Scientist: The target is a putative type I restriction-modification system M subunit from Pseudomonadota.

Target sequence: MTENQFLKSLEAKLWTAANKLLPSLDAAVYKHVVLGIIFLKYVSDSFETRREELRVAFANPEHDYYLGDDIEEDIIKEELENRDYYTEKNVFWVPRAARWHYLQDNIRLSLGTPLPLGGEFKGAGILIDDAMALIEAENPKLKKSLKRTSLSYRLIRLNWLIYWI

Starting minibinder: LEELFKVLSGVTLTKGMSAREFFRKAGERVIDFLKENGEITEEEAKELMKEVDELGDEMEKAQQ

Predicted complex (target, then binder):
């Protein structure tokens, strides 16, 4: 039995049990969804807080990060993309397609609607799973931390279950 | 799911709030919503809150 065949067989058995048995199997599905969206809200809020702190610091003549008087907005935007400012405060980088505002704006779209940052809307579950994958890909420290818990395996594997919904 | 997004949009990370504090606050809000709607039992709520607290601890560790 190949690894993929084993996983498909296990999944079928779990699905059959859910159809015959109790909400406790449904609670496992709820657990993945709840943990995932709380995670997304936290990392997005943390990122945006640091980004605003930096914007204020870049404009403050008293701050070490001051960029100068009458600096162009484009230069400010470039400096805000420097990962070192976030890493030094242990703030995870959140790509644009994983930010809470982006998710909120797009969670209700019709299937097949073009997404603003590329691709098509394939459902709320895929939108969320893609956001988590983007964050994990950009933050190696987070990948190590989550790998040591059973939760990291579940966050990564939500893709399969959410595609089904 | 849209309802969960609405609930969580009301829970904001404020200055000075730790990851543990945020996850507990957000978890309590979401879990209370799910219990009120009959989506989970009290026992399921306790298990979920434990998992939320554990994730909050892991996020705090990941940021150190």
């Amino acid at each position: 039995m190949t690894e993929n065949q084993f996983l498909k067989s296990l999944e079928a058995k779990l699905w059959t049990a859910a159809n015959k048995l109790l909400p406790s199997l449904d609670a496992a599905v709820y657990k993945h969804v709840v943990l995932g969206i709380i995670f997304l809200k936290y990392v997005s809020d943390s990122f945006e807080t640091r980004r605003e702190e930096l914007r204020v610091a870049f404009a403050n003549p008293e701050h070490d990060y001051y960029l100068g008087d009458d600096i162009e907005e484009d230069i400010i935007k470039e400096e805000l993309e420097n990962r070192d400012y976030y890493t030094e405060k242990n703030v995870f980088w959140v790509p644009r397609a994983a930010r809470w505002h982006y998710l909120q704006d797009n969670i209700r779209l019709s299937l097949g609607t073009p997404l603003p940052l590329g691709g098509e809307f394939k459902g709320a579950g895929i939108l969320i799973d893609d956001a988590m994958a983007l964050i994990e890909a950009e933050n190696p420290k987070l990948k190590k931390s989550l790998k040591r818990t059973s939760l990291s395996y579940r966050l990564i594997r939500l893709n399969w279950l959410i595609y089904w919904i | 799911l849209e309802e969960l997004f609405k609930v969580l949009s009301g829970v904001t990370l404020t200055k000075g709030m730790s990851a543990r504090e945020f996850f507990r606050k957000a978890g309590e809000r979401v879990i209370d919503f799910l219990k009120e709607n009959g989506e989970i039992t009290e026992e399921e709520a306790k298990e979920l809150m434990k998992e939320v607290d554990e994730l909050g601890d892991e996020m705090e560790k990941a940021q150190q």

Colleague: All structures and substitution effects here are inferred from computation, not measured.

Scientist: Does changing binder leucine 1 to lysine and glutamate 58 to arginine make a better binder?

Colleague: Yes, it is predicted to be far better, and becomes the parent. Loop position 1 leaves target Ala124 and Ile128 and only grazes Trp15 and Trp164. In helix 3, Arg58 keeps the packing against target Thr149 and adds hydrogen bonds to the backbone of Ser145 and Lys147, a role suited to arginine's long, hydrogen-donating side chain. Neither substitution can be credited alone.

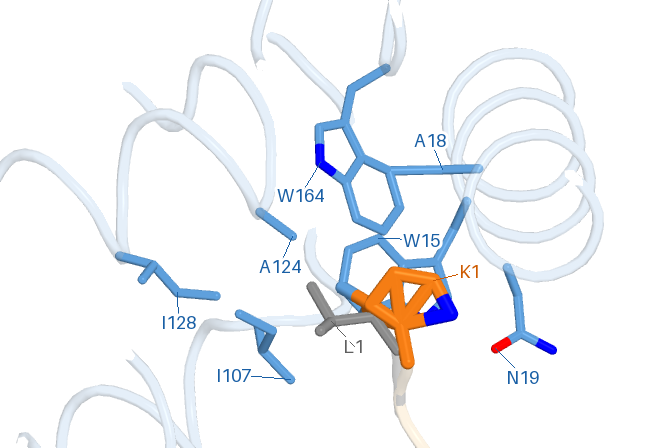
Leucine 1 to lysine near target Trp15, Ile128 and Trp164, with the old side chain gray, the new orange and target residues blue. These views use one predicted model apiece and draw its polar contacts as dashes; a bond that most other predictions lack is treated as absent in the text.

Scientist: In which direction does glutamate 2 to glutamine push binding?

Colleague: Predicted binding stays put. This loop residue still rests against target Arg108 but loses its salt bridge there, suggesting that the charge pair contributes little. The parent stands.

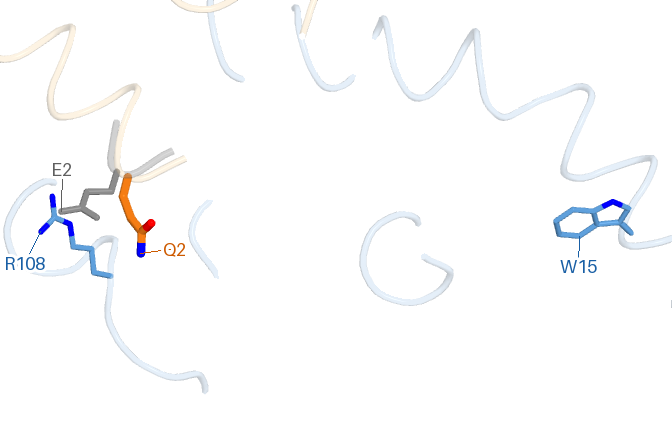
Glutamate 2 to glutamine, with target Trp15 and Arg108.

Scientist: Would glycine 27 to tryptophan be worth keeping?

Colleague: No, predicted binding falls steeply. Gly27 in helix 2 just brushes target Ile38, so a large ring may have no room. The candidate has no reliable modelled placement, which leaves that explanation tentative.

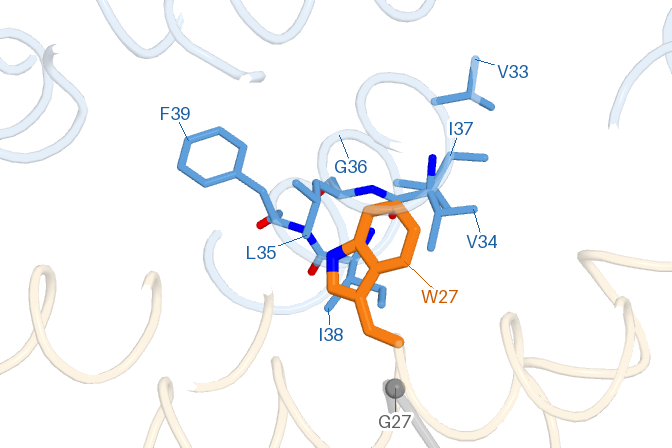
Glycine 27 to tryptophan, laid onto the parent's pose, near target Val34 and Ile38.

Scientist: Does lysine 1 to proline with glutamate 39 to arginine beat the parent?

Colleague: No, it is predicted to bind more poorly. Pro1 settles against target Ala124, while Arg39, replacing a loop residue with no steady contact, only skims target Tyr30. These contacts do not explain the decline.

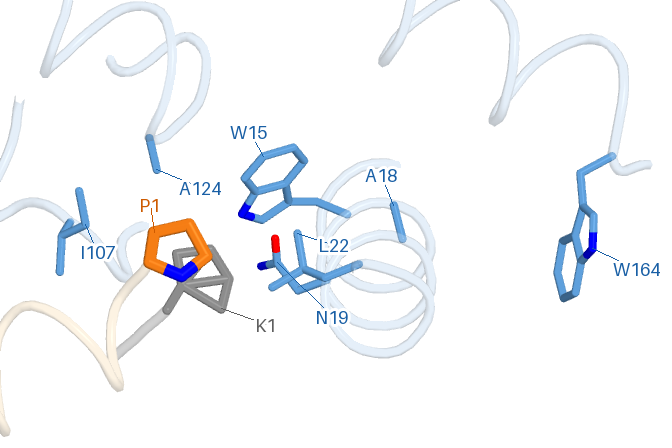
Lysine 1 to proline, with target Trp15, Ala124 and Trp164.

Scientist: Which way does glutamate 51 to phenylalanine move binding?

Colleague: Downward, in the prediction. Both side chains pack from helix 3 against target Lys31 and Leu35, but only glutamate forms a salt bridge with Lys31. That charge pair appears to matter.

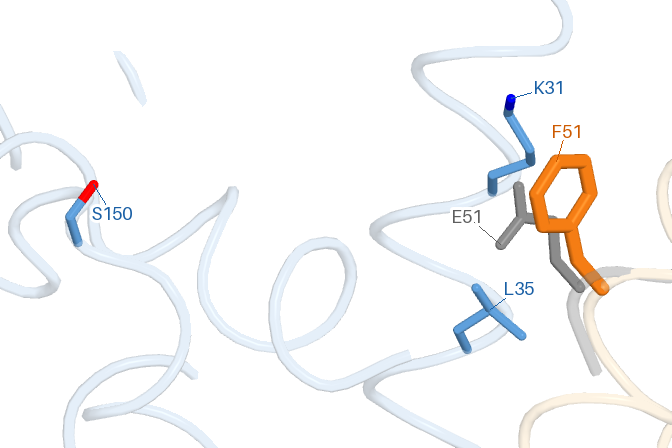
Glutamate 51 to phenylalanine, with target Lys31, Leu35 and Ser150.

Scientist: Are lysine 1 to leucine and serine 9 to asparagine worth adopting together?

Colleague: No, computed binding declines. Leu1 gains packing against target Ile37, Ile107 and Ile128, while binder Phe5 loses Ile128. In helix 1, Ser9 hydrogen-bonds to target Trp100 and Gln104, whereas Asn9 keeps only Trp100. Either substitution could be responsible.

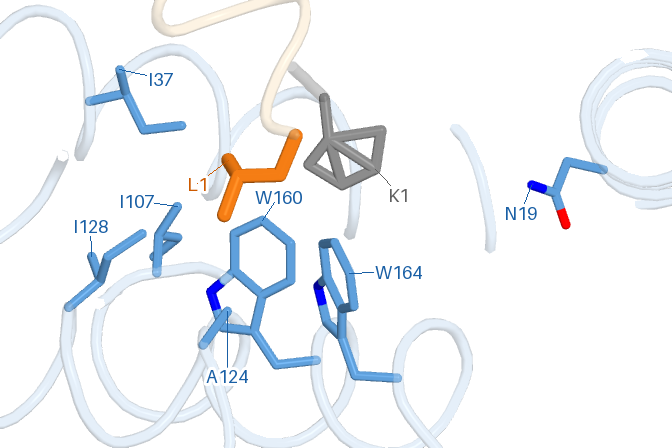
Lysine 1 to leucine, with target Ile37, Ile107 and Ile128.

Scientist: Is the glutamate 2 to leucine candidate a better binder than the parent?

Colleague: Yes, it is predicted to be better and becomes the parent, retaining Lys1 and Arg58. The contacts do not say why. Leu2 gives up target Arg108 without finding a steady partner, and binder Phe5 and Val30 lose target Ile128 and Ile38, respectively. Removing the charge seems insufficient, since glutamine does that without benefit.

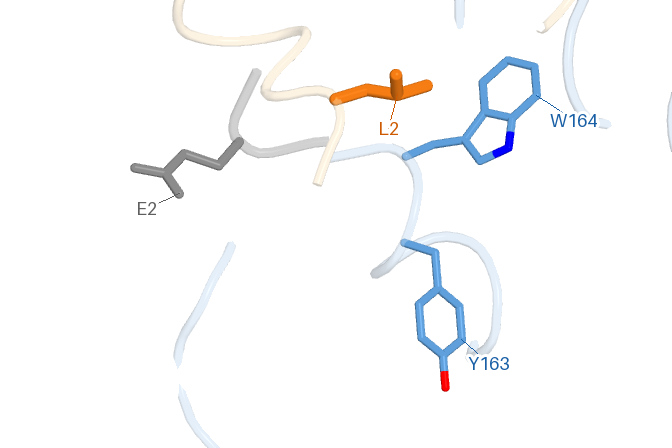
Glutamate 2 to leucine, with the old binder laid onto the new pose, near target Tyr163 and Trp164.

Scientist: Where does leucine 8 to glutamine take binding?

Colleague: Predicted binding goes down. From helix 1, both residues touch target Ile37, Ile38, Lys41 and Trp100, but a polar amide is probably costly to bury in this largely hydrophobic patch. Binder Leu4 also loses its contact with target Ile37.

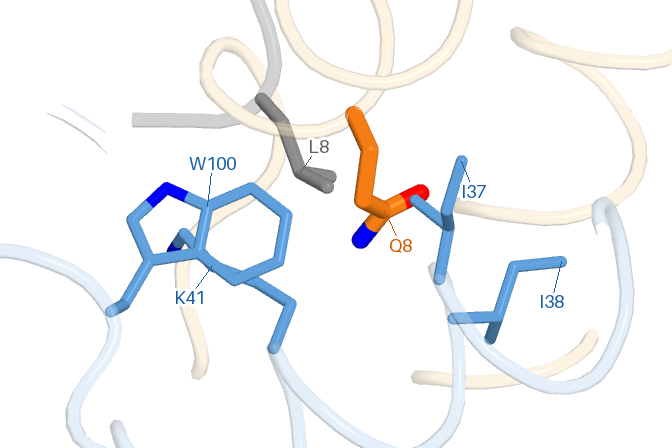
Leucine 8 to glutamine, with target Ile37, Ile38, Lys41 and Trp100.

Scientist: Would arginine 58 to isoleucine be worth keeping?

Colleague: Not especially; modelled binding barely changes, so Arg58 stays. Ile58 lies against target Ser145, giving up Thr149 and the hydrogen bonds to the target backbone. Those bonds therefore look replaceable, and may not explain the gain seen when Arg58 arrives with Lys1.

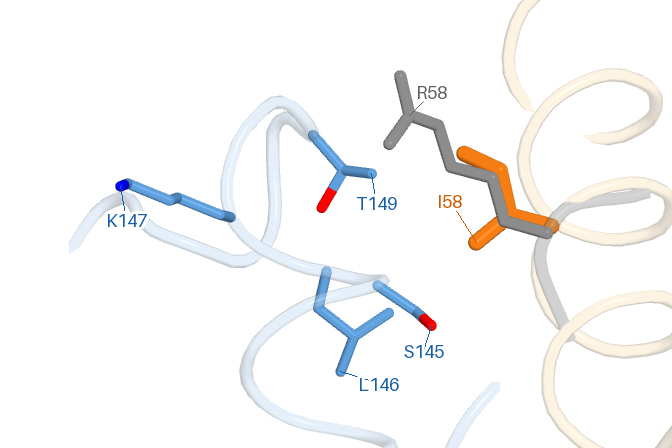
Arginine 58 to isoleucine, with target Ser145, Lys147 and Thr149.

Scientist: Does isoleucine 40 to leucine improve on the parent?

Colleague: No, they are predicted to be on par. Either loop residue leans on target Tyr30, which seems to accept both similarly sized hydrophobic shapes. Ile40 stays.

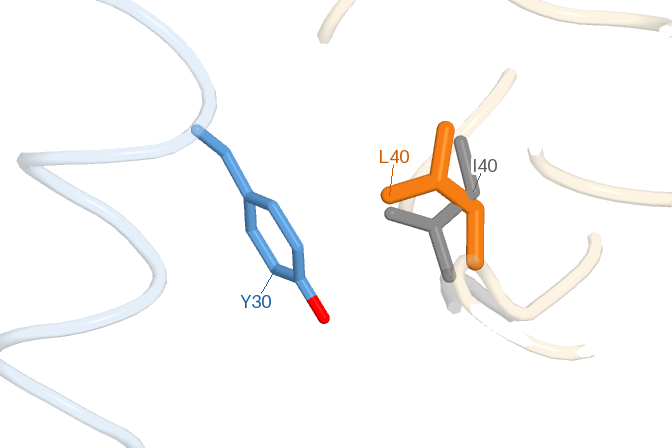
Isoleucine 40 to leucine beside target Tyr30.

Scientist: In which direction do leucine 55 to glutamine and alanine 62 to arginine push binding?

Colleague: Sharply downward, by prediction. Both sit in helix 3. Gln55 keeps target Leu35 but loses Leu151, while Arg62 hydrogen-bonds to target Ser145, which alanine only grazes. Binder Met59 and Gln63 also lose packing against target Leu142 and Tyr42, respectively. Lost packing may outweigh the new bond, though the two substitutions cannot be separated.

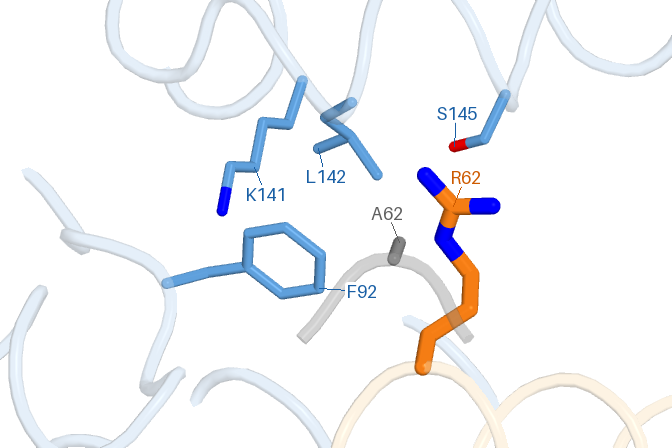
Alanine 62 to arginine, with target Phe92, Leu142 and Ser145.

Scientist: Is lysine 1 to tyrosine worth adopting?

Colleague: No, expected binding drops greatly. Lys1 has no stable contact in this parent, whereas Tyr1 packs against target Trp160, and binder Leu8 gains a backbone hydrogen bond to target Lys41. These additions leave the loss unexplained, but show that more contact need not mean a better prediction.

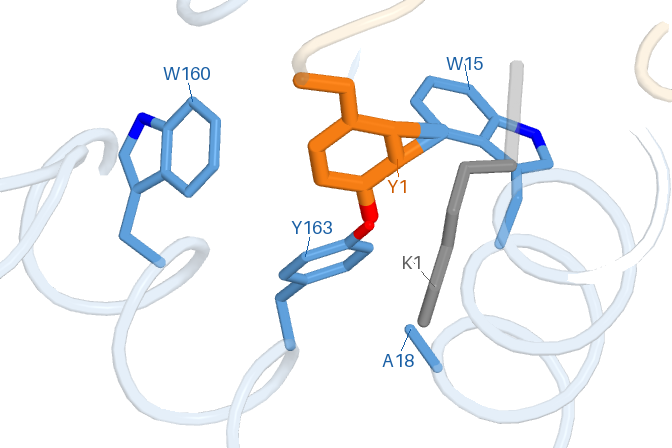
Lysine 1 to tyrosine, with the old binder laid onto the new pose, near target Trp15 and Trp160.

Scientist: Does methionine 59 to valine give a better binder?

Colleague: No, the prediction is about level, and Met59 stays. The shorter valine in helix 3 keeps target Phe39 and Tyr42 but no longer reaches Phe92 or Leu142. Binder Ala62 picks up target Leu142, perhaps compensating.

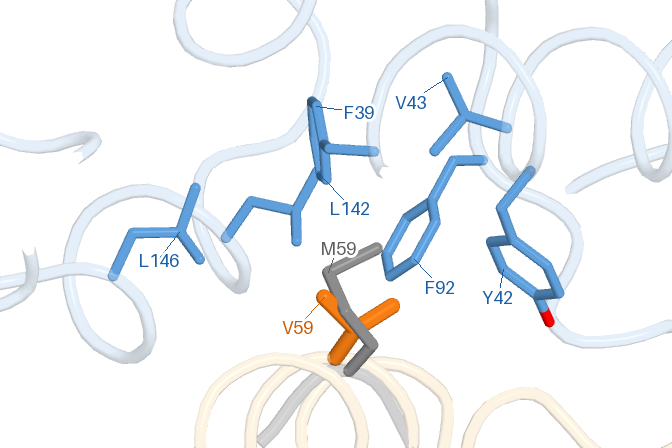
Methionine 59 to valine, with target Phe39, Tyr42, Phe92 and Leu142.

Scientist: Which way does binding go with lysine 1 to isoleucine and glutamate 44 to leucine?

Colleague: Far downward, as modelled. Ile1 gains target Ala124, Ile128 and Trp160. Leu44 in helix 3 packs against target Ala27 and Tyr30, where glutamate only brushes Tyr30. However, binder Lys6 comes close to the likewise positive target Arg108, and binder Leu48 loses target Val34. Those shifts might offset the added packing, but neither substitution can be blamed alone.

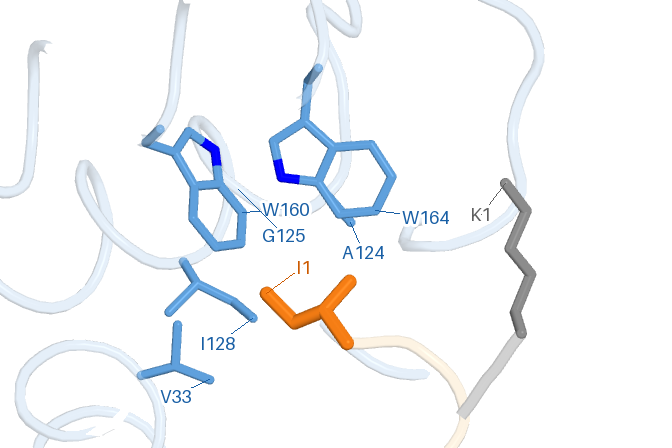
Lysine 1 to isoleucine, with the old binder laid onto the new pose, near target Ala124, Ile128 and Trp160.

Scientist: Would glutamate 3 to lysine with phenylalanine 5 to isoleucine be worth keeping?

Colleague: Not especially; predicted binding hardly moves, and the parent stands. Loop position 3 loses its backbone hydrogen bond with target Ile165. In helix 1, the smaller Ile5 retains target Trp100, Gln104 and Ile165 but loses Ile37, Leu103 and Ile107. The ring appears dispensable, at least alongside Lys3.

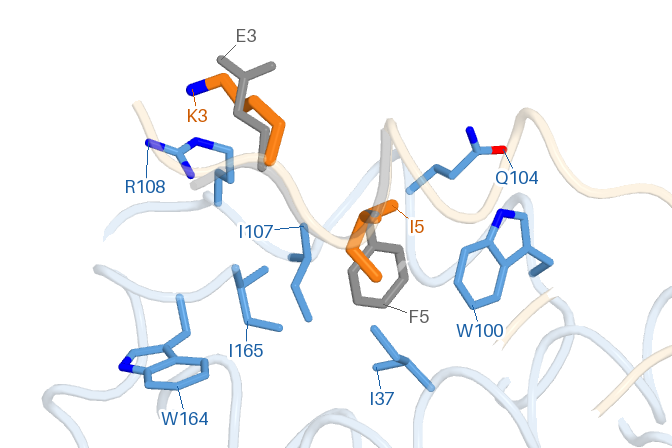
Phenylalanine 5 to isoleucine and glutamate 3 to lysine, with target Trp100, Gln104 and Ile165.

Scientist: Does leucine 13 to tyrosine with phenylalanine 23 to leucine outdo the parent?

Colleague: No, computed binding is similar, so neither is kept. Loop residue Tyr13 still packs against target Tyr42, Asp45 and Ser46 and adds Thr49, but loses the backbone hydrogen bond to Asp45. Leu23 in helix 2 keeps target Ile38 while losing Phe39 and Tyr42. Binder Lys15 gains a salt bridge with target Glu53, so gains and losses may cancel.

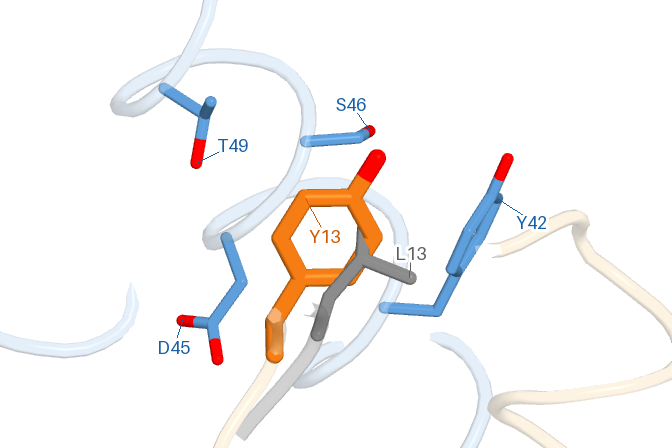
Leucine 13 to tyrosine, with target Tyr42, Asp45, Ser46 and Thr49.

Scientist: In which direction does methionine 59 to tryptophan push binding?

Colleague: Steeply downward, in the prediction. Trp59 retains target Phe39, Tyr42 and Phe92 but loses Leu142, and binder Gln63 loses both its hydrogen bond and its packing with target Tyr42. Since valine is tolerated with fewer contacts, the likelier problem is a bulky, rigid ring crowding its neighbours.

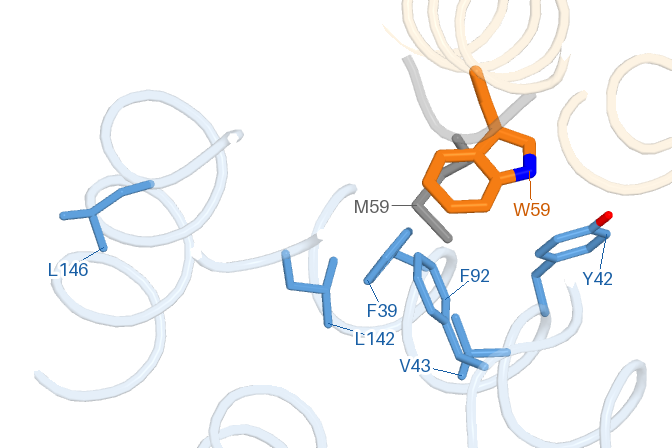
Methionine 59 to tryptophan, with target Phe39, Tyr42, Phe92 and Leu142.

Scientist: Which design comes out best overall?

Colleague: The one carrying leucine 1 to lysine, glutamate 2 to leucine and glutamate 58 to arginine. It is predicted to bind far better than the start, with a confidently modelled interface.

Final sequence: KLELFKVLSGVTLTKGMSAREFFRKAGERVIDFLKENGEITEEEAKELMKEVDELGDRMEKAQQ

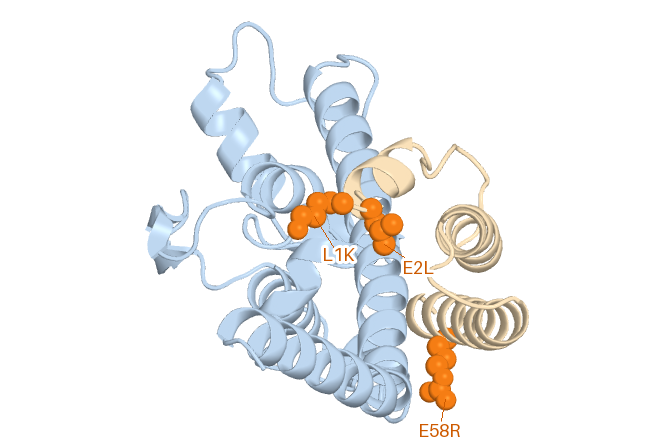
The whole final complex, with the target pale blue, the binder pale orange and side chains that differ from the start as orange spheres.

Scientist: What does this target want from a binder?

Colleague: The predictions favor hydrophobic coverage of the target's helical stretch from Tyr30 to Tyr42, along with Phe92, Trp100 and Leu151. Binder Phe5, Leu8, Phe22, Phe23, Leu48, Val52, Leu55 and Met59 supply much of it. Position 8 prefers leucine to polar glutamine, and position 59 accepts methionine or valine. Around that core, the favored design has an acidic residue at 51 facing target Lys31, and hydrogen bonds from binder Ser9 to target Trp100 and Gln104 and from binder Gln63 to target Tyr42. Position 58 takes arginine or isoleucine, and position 40 isoleucine or leucine. Lys1 and Leu2 are favored despite lacking steady contacts.

The predictions argue against tryptophan at 27 or 59 and tyrosine at 1. Proline, leucine or isoleucine at 1, asparagine at 9 and glutamine at 55 also warrant caution, although each is seen to fare worse only alongside another substitution.